# Editing a two-helix minibinder against UPF0122 protein E4100_08200

The target was UPF0122 protein E4100_08200, from Tissierellia.

Target sequence: MDKLIKISILFDFYGKLLSKKQYDVIDMYYNNDLSLSEIAEEMKITRQAVFDILKRAEEKLIEYEDILGLASKFYNTEKSIKDIEKLVDQIIYIGSEINEGRIIEIAQNINSTIRKILY

Its site lay mainly along the C-terminal helices, a surface rich in isoleucine and bordered by charged residues. A 63-residue minibinder rested two helices against it.

Starting binder: MKTKKSKRRERKFNGLIAFILLRQLLSFVKELKSSSDSSSDRAKYRKLEIIIELAIAFLEEAS

Nothing was measured in a laboratory: every structure and outcome was a computed prediction.

## L25->A

Binder L25, in helix 1, lay against target I91, I103 and I106. Variant L25->A behaved in the prediction as a severely compromised binder and was discarded. It had no reliable pose, probably because alanine left a cavity among the three isoleucines.

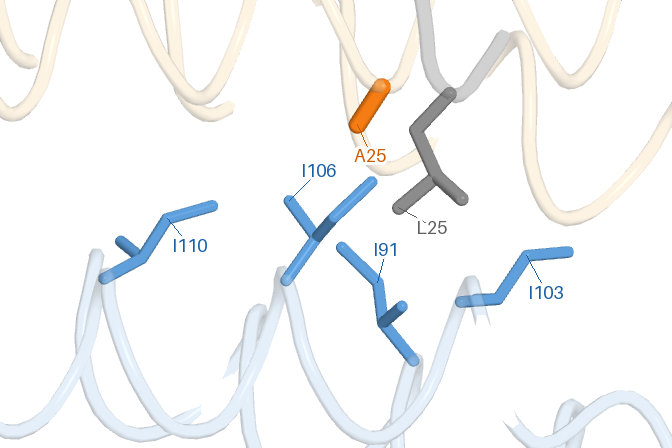
L25->A beside target I91, I103, I106 and I110, with the old side chain gray, the new one orange and target residues blue. Only one of the repeated predictions is pictured each time, with dashes for its possible hydrogen bonds; the text follows the consensus of the predictions, so the two can differ.

## I52->F

Binder I52, in helix 2, touched target I91. I52->F seemed to hurt predicted binding badly and was dropped. The variant could not be placed with confidence, suggesting that the ring was too bulky for the space isoleucine had filled.

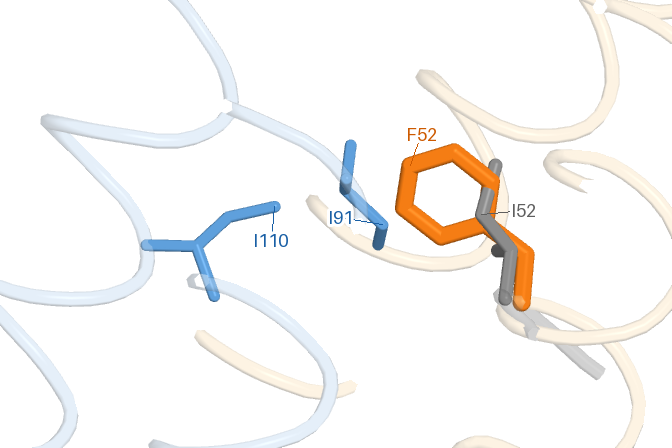
I52->F near target I91 and I110, with the variant laid onto the earlier pose.

## N14->Y + A18->I

In binder helix 1, N14 contacted target T113, K116 and I117, while A18 only grazed target T113 and I114. Predicted binding went up, and this variant became the running best.

Tyrosine kept the asparagine's partners, and isoleucine settled against target T113 and I114. Fuller nonpolar packing was a plausible cause, although neither edit was tried alone.

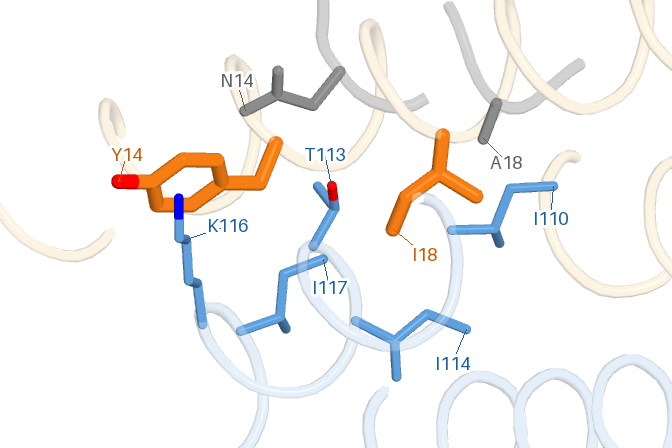
N14->Y + A18->I beside target I110, T113, I114, K116 and I117.

## F28->V

Binder F28, in helix 1, rested on target R102 and I103. Carrying F28->V, the design was predicted to bind more strongly than the running best, and the edit was kept. Valine touched only target R102. Losing a contact did not explain the gain, though the ring may have crowded its neighbors.

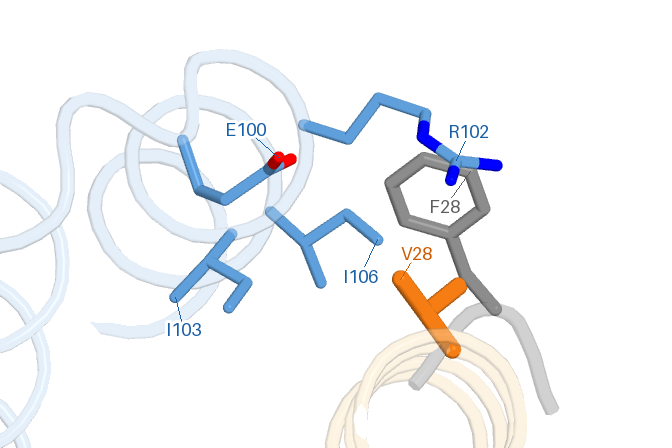
F28->V beside target E100, R102, I103 and I106.

## K44->F

Binder K44, in helix 2, formed a salt bridge with target E97 and touched I98. K44->F brought a large loss of predicted affinity and was rejected. Phenylalanine met target I94 and I98, but that nonpolar contact apparently could not replace the charge pair.

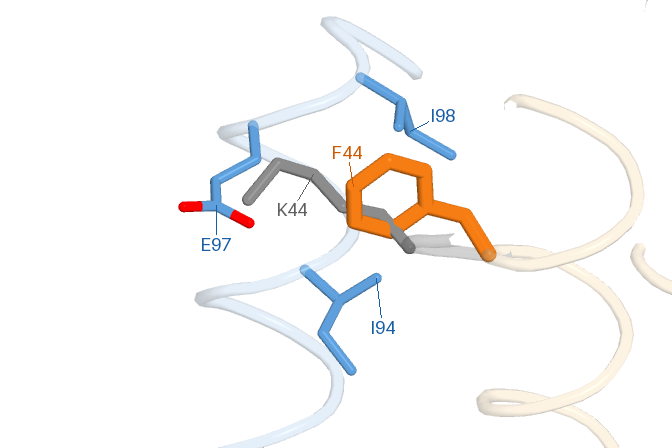
K44->F beside target I94, E97 and I98.

## A55->V

Binder A55, in helix 2, sat against target L87. Compared with the running best, the A55->V variant's modelled binding was judged far worse, so alanine stayed. Valine still touched target L87, but binder F58 lost contact with target D83. The branched side chain may have wedged the helix away from the surface.

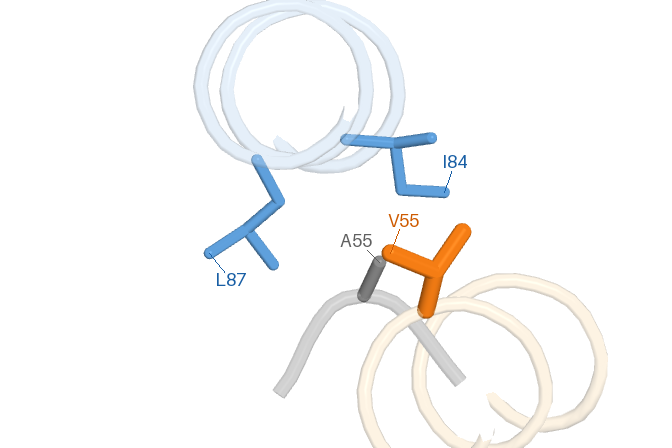
A55->V beside target I84 and L87.

## Y14->A + L48->E

Binder Y14, in helix 1, covered target T113, K116 and I117; binder L48, in helix 2, met target I91 and I94. The variant was modelled as a greatly weakened binder and set aside.

No dependable pose emerged. Removing the ring, burying a carboxylate among isoleucines, or both could have been responsible.

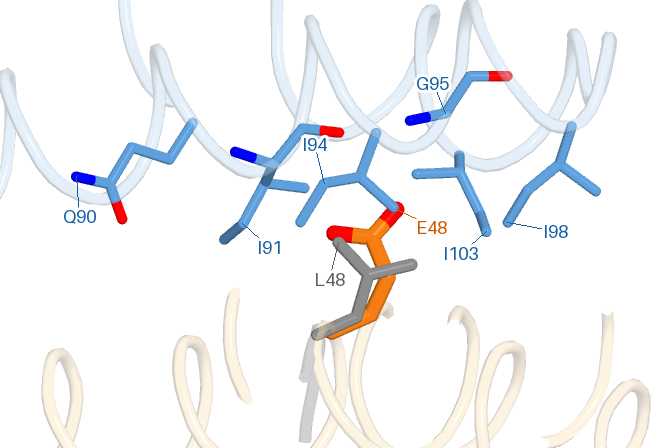
L48->E among target Q90, I91, I94, I98 and I103.

## L22->R

Binder L22, in helix 1, leaned on target I110. L22->R appeared to damage predicted binding severely and was not kept. The complex had no trustworthy arrangement, plausibly because a long, charged side chain had entered a hydrophobic contact.

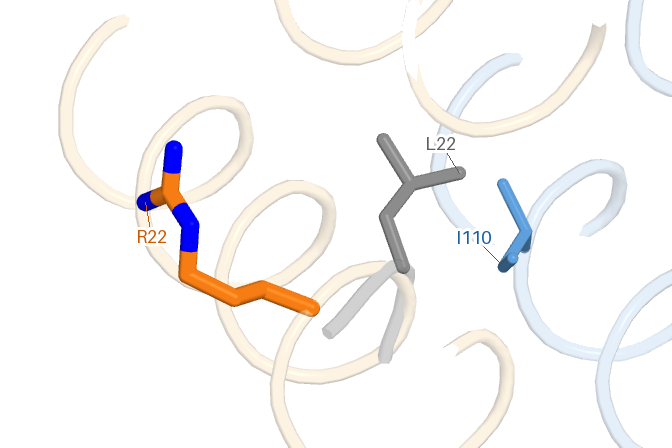
L22->R near target I110, with the variant laid onto the earlier pose.

## K4->R + L54->I

Binder K4, in helix 1, touched target D12, and binder L54, in helix 2, touched target L87. Predicted binding stayed about level, and neither edit was adopted.

Arginine added a salt bridge with target D12 and contact with I9, while isoleucine retained target L87. A peripheral charge pair may have been worth little in water, or the edits may have offset each other.

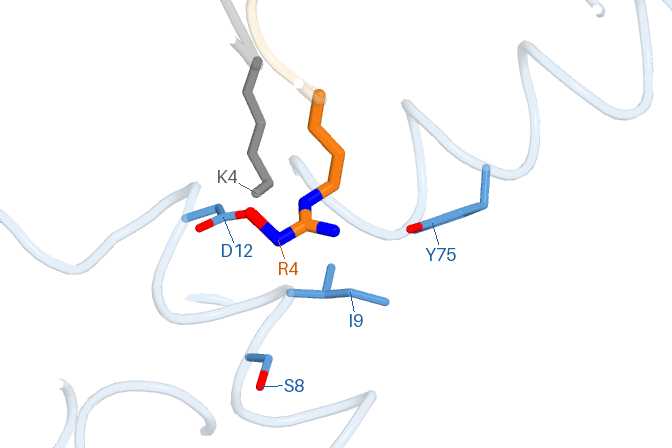
K4->R near target S8, I9, D12 and Y75, with the old binder laid onto the new pose.

## L25->A + L54->V

Binder L25 spanned target I91, I103 and I106 from helix 1, and binder L54 met target L87 from helix 2. With both shortened, the design was expected to bind more weakly than the running best and was dropped.

Alanine reached only target I106, valine kept target L87, and binder E31 gained a salt bridge with target R102. Lost packing at position 25 was the likely cause, given the earlier result for L25->A alone. The milder penalty here may have reflected the improved parent design.

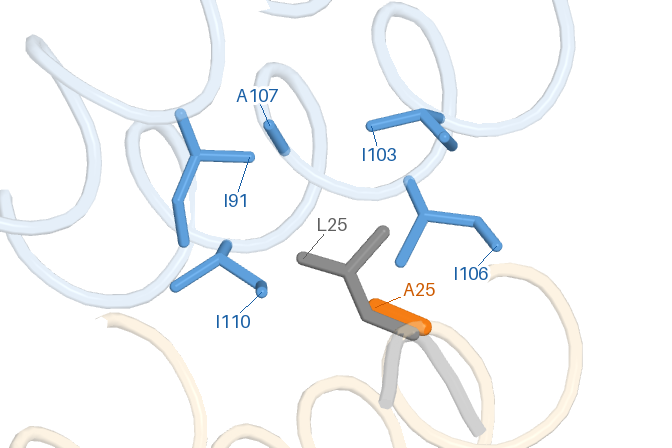
L25->A beside target I91, I103, I106, A107 and I110.

## Y45->T + L59->V

In binder helix 2, Y45 lay across target I98, E100 and I103, and L59 touched target I84. The variant's computed binding was judged worse, and both edits were discarded.

Threonine merely brushed target I98, while valine retained target I84. Binder V29 and L32 lost target I103, although binder L21, E31 and K44 gained contacts. Thinner coverage of target I103 may have mattered, but the edits were not separated.

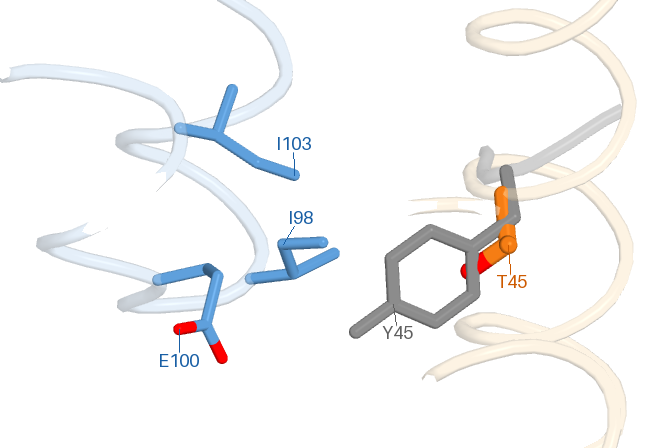
Y45->T beside target I98, E100 and I103.

## F58->I

Binder F58, in helix 2, contacted target D83, I84 and L87. Variant F58->I behaved in the prediction as an improved binder and became the running best. Isoleucine lay against target S80 and I84, suggesting that a compact aliphatic group fitted this stretch better than a ring.

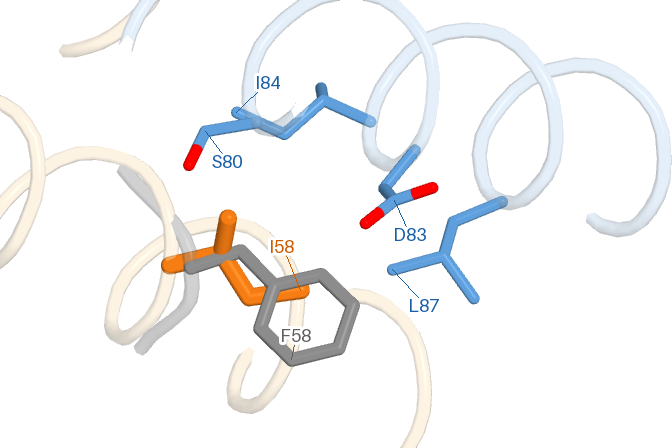
F58->I beside target S80, D83, I84 and L87.

## L32->K

Binder L32, in helix 1, touched target I103 and the target's loop residue E100. L32->K seemed neutral for predicted binding, and leucine stayed. Lysine formed a salt bridge with target E100 but left I103, and binder V28, Y45 and A62 also lost contacts. The new charge pair may have roughly balanced the lost packing.

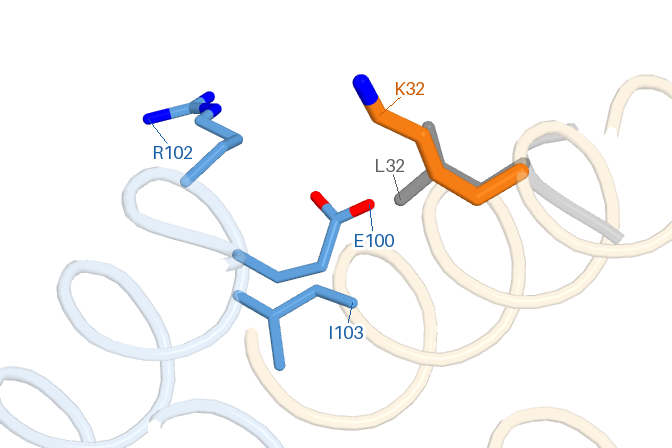
L32->K beside target E100, R102 and I103.

## G15->M

Binder G15, in helix 1, scarcely reached target I117. With G15->M, predicted binding rose, and the edit was carried forward. Methionine extended to target T77 and I81, probably filling unused space; replacing glycine may also have steadied the helix.

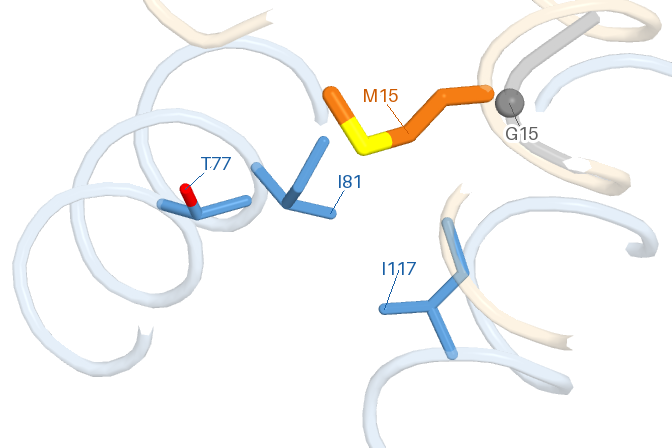
G15->M beside target T77, I81 and I117.

## Y45->F + S63->T

Binder Y45, in helix 2, contacted target I98, E100 and I103, while binder S63, in the terminal loop, grazed target K73. The variant's predicted affinity was about on a par with the running best, which stood.

Phenylalanine kept target I98 and E100, and threonine found no lasting partner. The tyrosine hydroxyl thus appeared dispensable.

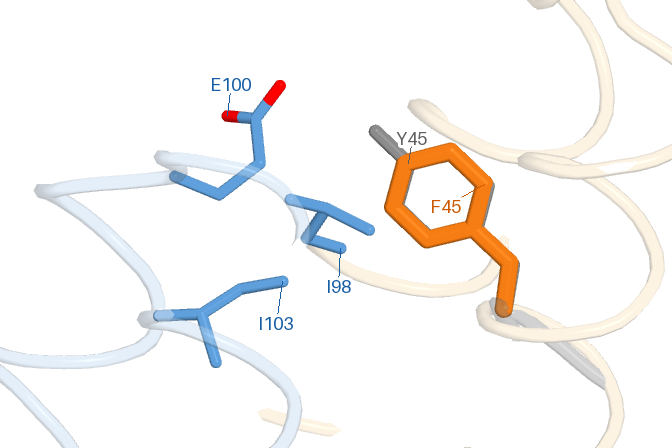
Y45->F near target I98, E100 and I103, with the old binder laid onto the new pose.

## R8->K

Binder R8, in helix 1, made only glancing contact with target F13 and F74. Modelled binding of the R8->K variant was judged about equivalent, and arginine remained. Lysine had no persistent target contact, consistent with a position that contributed little.

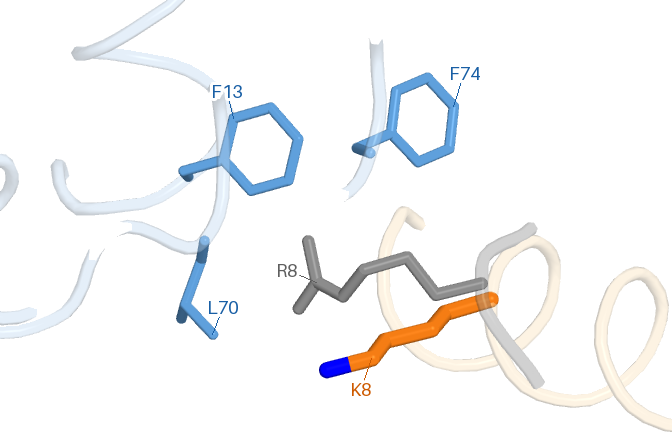
R8->K near target F13, L70 and F74.

## Y14->H

Binder Y14, in helix 1, rested on target T113, K116 and I117. Variant Y14->H was predicted to bind much like the running best and was not adopted. Histidine held the same partners, so either ring apparently sufficed.

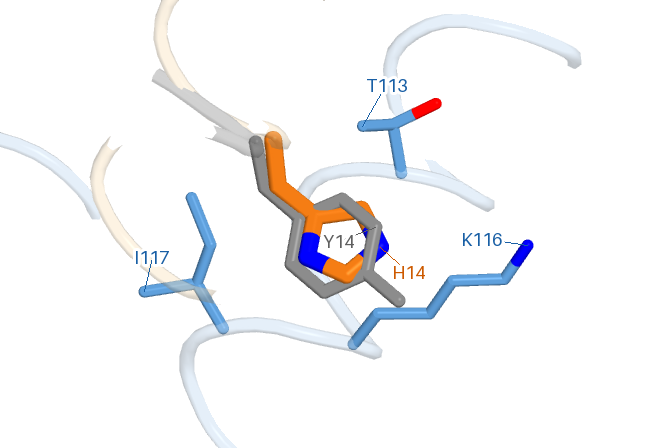
Y14->H beside target T113, K116 and I117.

## K44->Y + L59->A

In binder helix 2, K44 paired with target E97 and touched I98, while L59 met target I84. These edits seemed to hurt predicted binding and were rejected.

Tyrosine lay on target I94 and I98 without the salt bridge, and alanine hardly reached target I84. Binder M15 shifted from target T77 to I117, binder A55 gained target L87, and binder R11 lost its hydrogen bond to the target's F74 backbone. Either edit could have caused the decline.

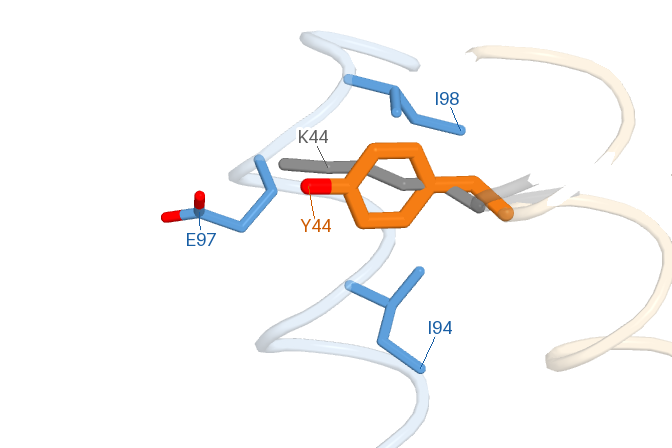
K44->Y beside target I94, E97 and I98.

## The resulting design and the target's preferences

The overall best carried N14->Y + G15->M + A18->I + F28->V + F58->I. It was predicted to bind far better than the starting design, with a confidently modelled interface.

Final binder: MKTKKSKRRERKFYMLIIFILLRQLLSVVKELKSSSDSSSDRAKYRKLEIIIELAIAILEEAS

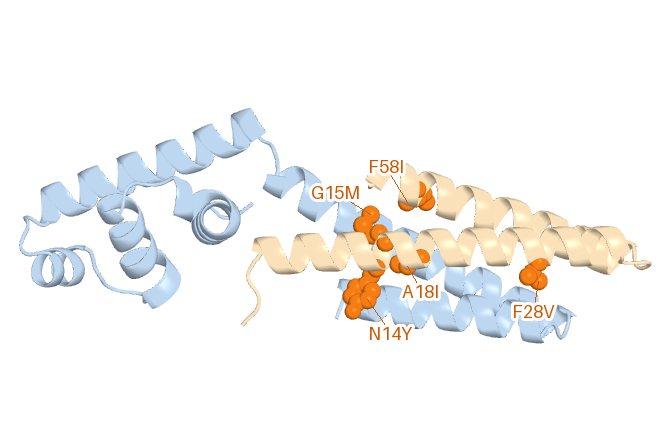
The final complex, with the target pale blue, the binder pale orange and side chains that differ from the start as orange spheres.

The predictions favored an aliphatic core, with binder L22, L25, L48 and I52 covering target I91, I94, I103, I106 and I110. Shrinking position 25, charging 22 or placing a ring at 52 was very costly, as was a paired edit that charged 48. Size preferences were local: methionine beat glycine at 15, valine at 28 and isoleucine at 58 beat phenylalanine, and alanine at 55 far outdid valine. Binder Y14 and I18 helped as a pair, and histidine served about as well at 14.

At the rim, the predictions favored lysine at binder position 44, opposite target E97, over an aromatic residue. Paired edits gave less direct support for keeping a ring at 45 and leucine at 59. Variants with new salt bridges from 4 or 32 brought no net gain. Overall, the favored binder filled nonpolar gaps without crowding them and kept its charges out of the core.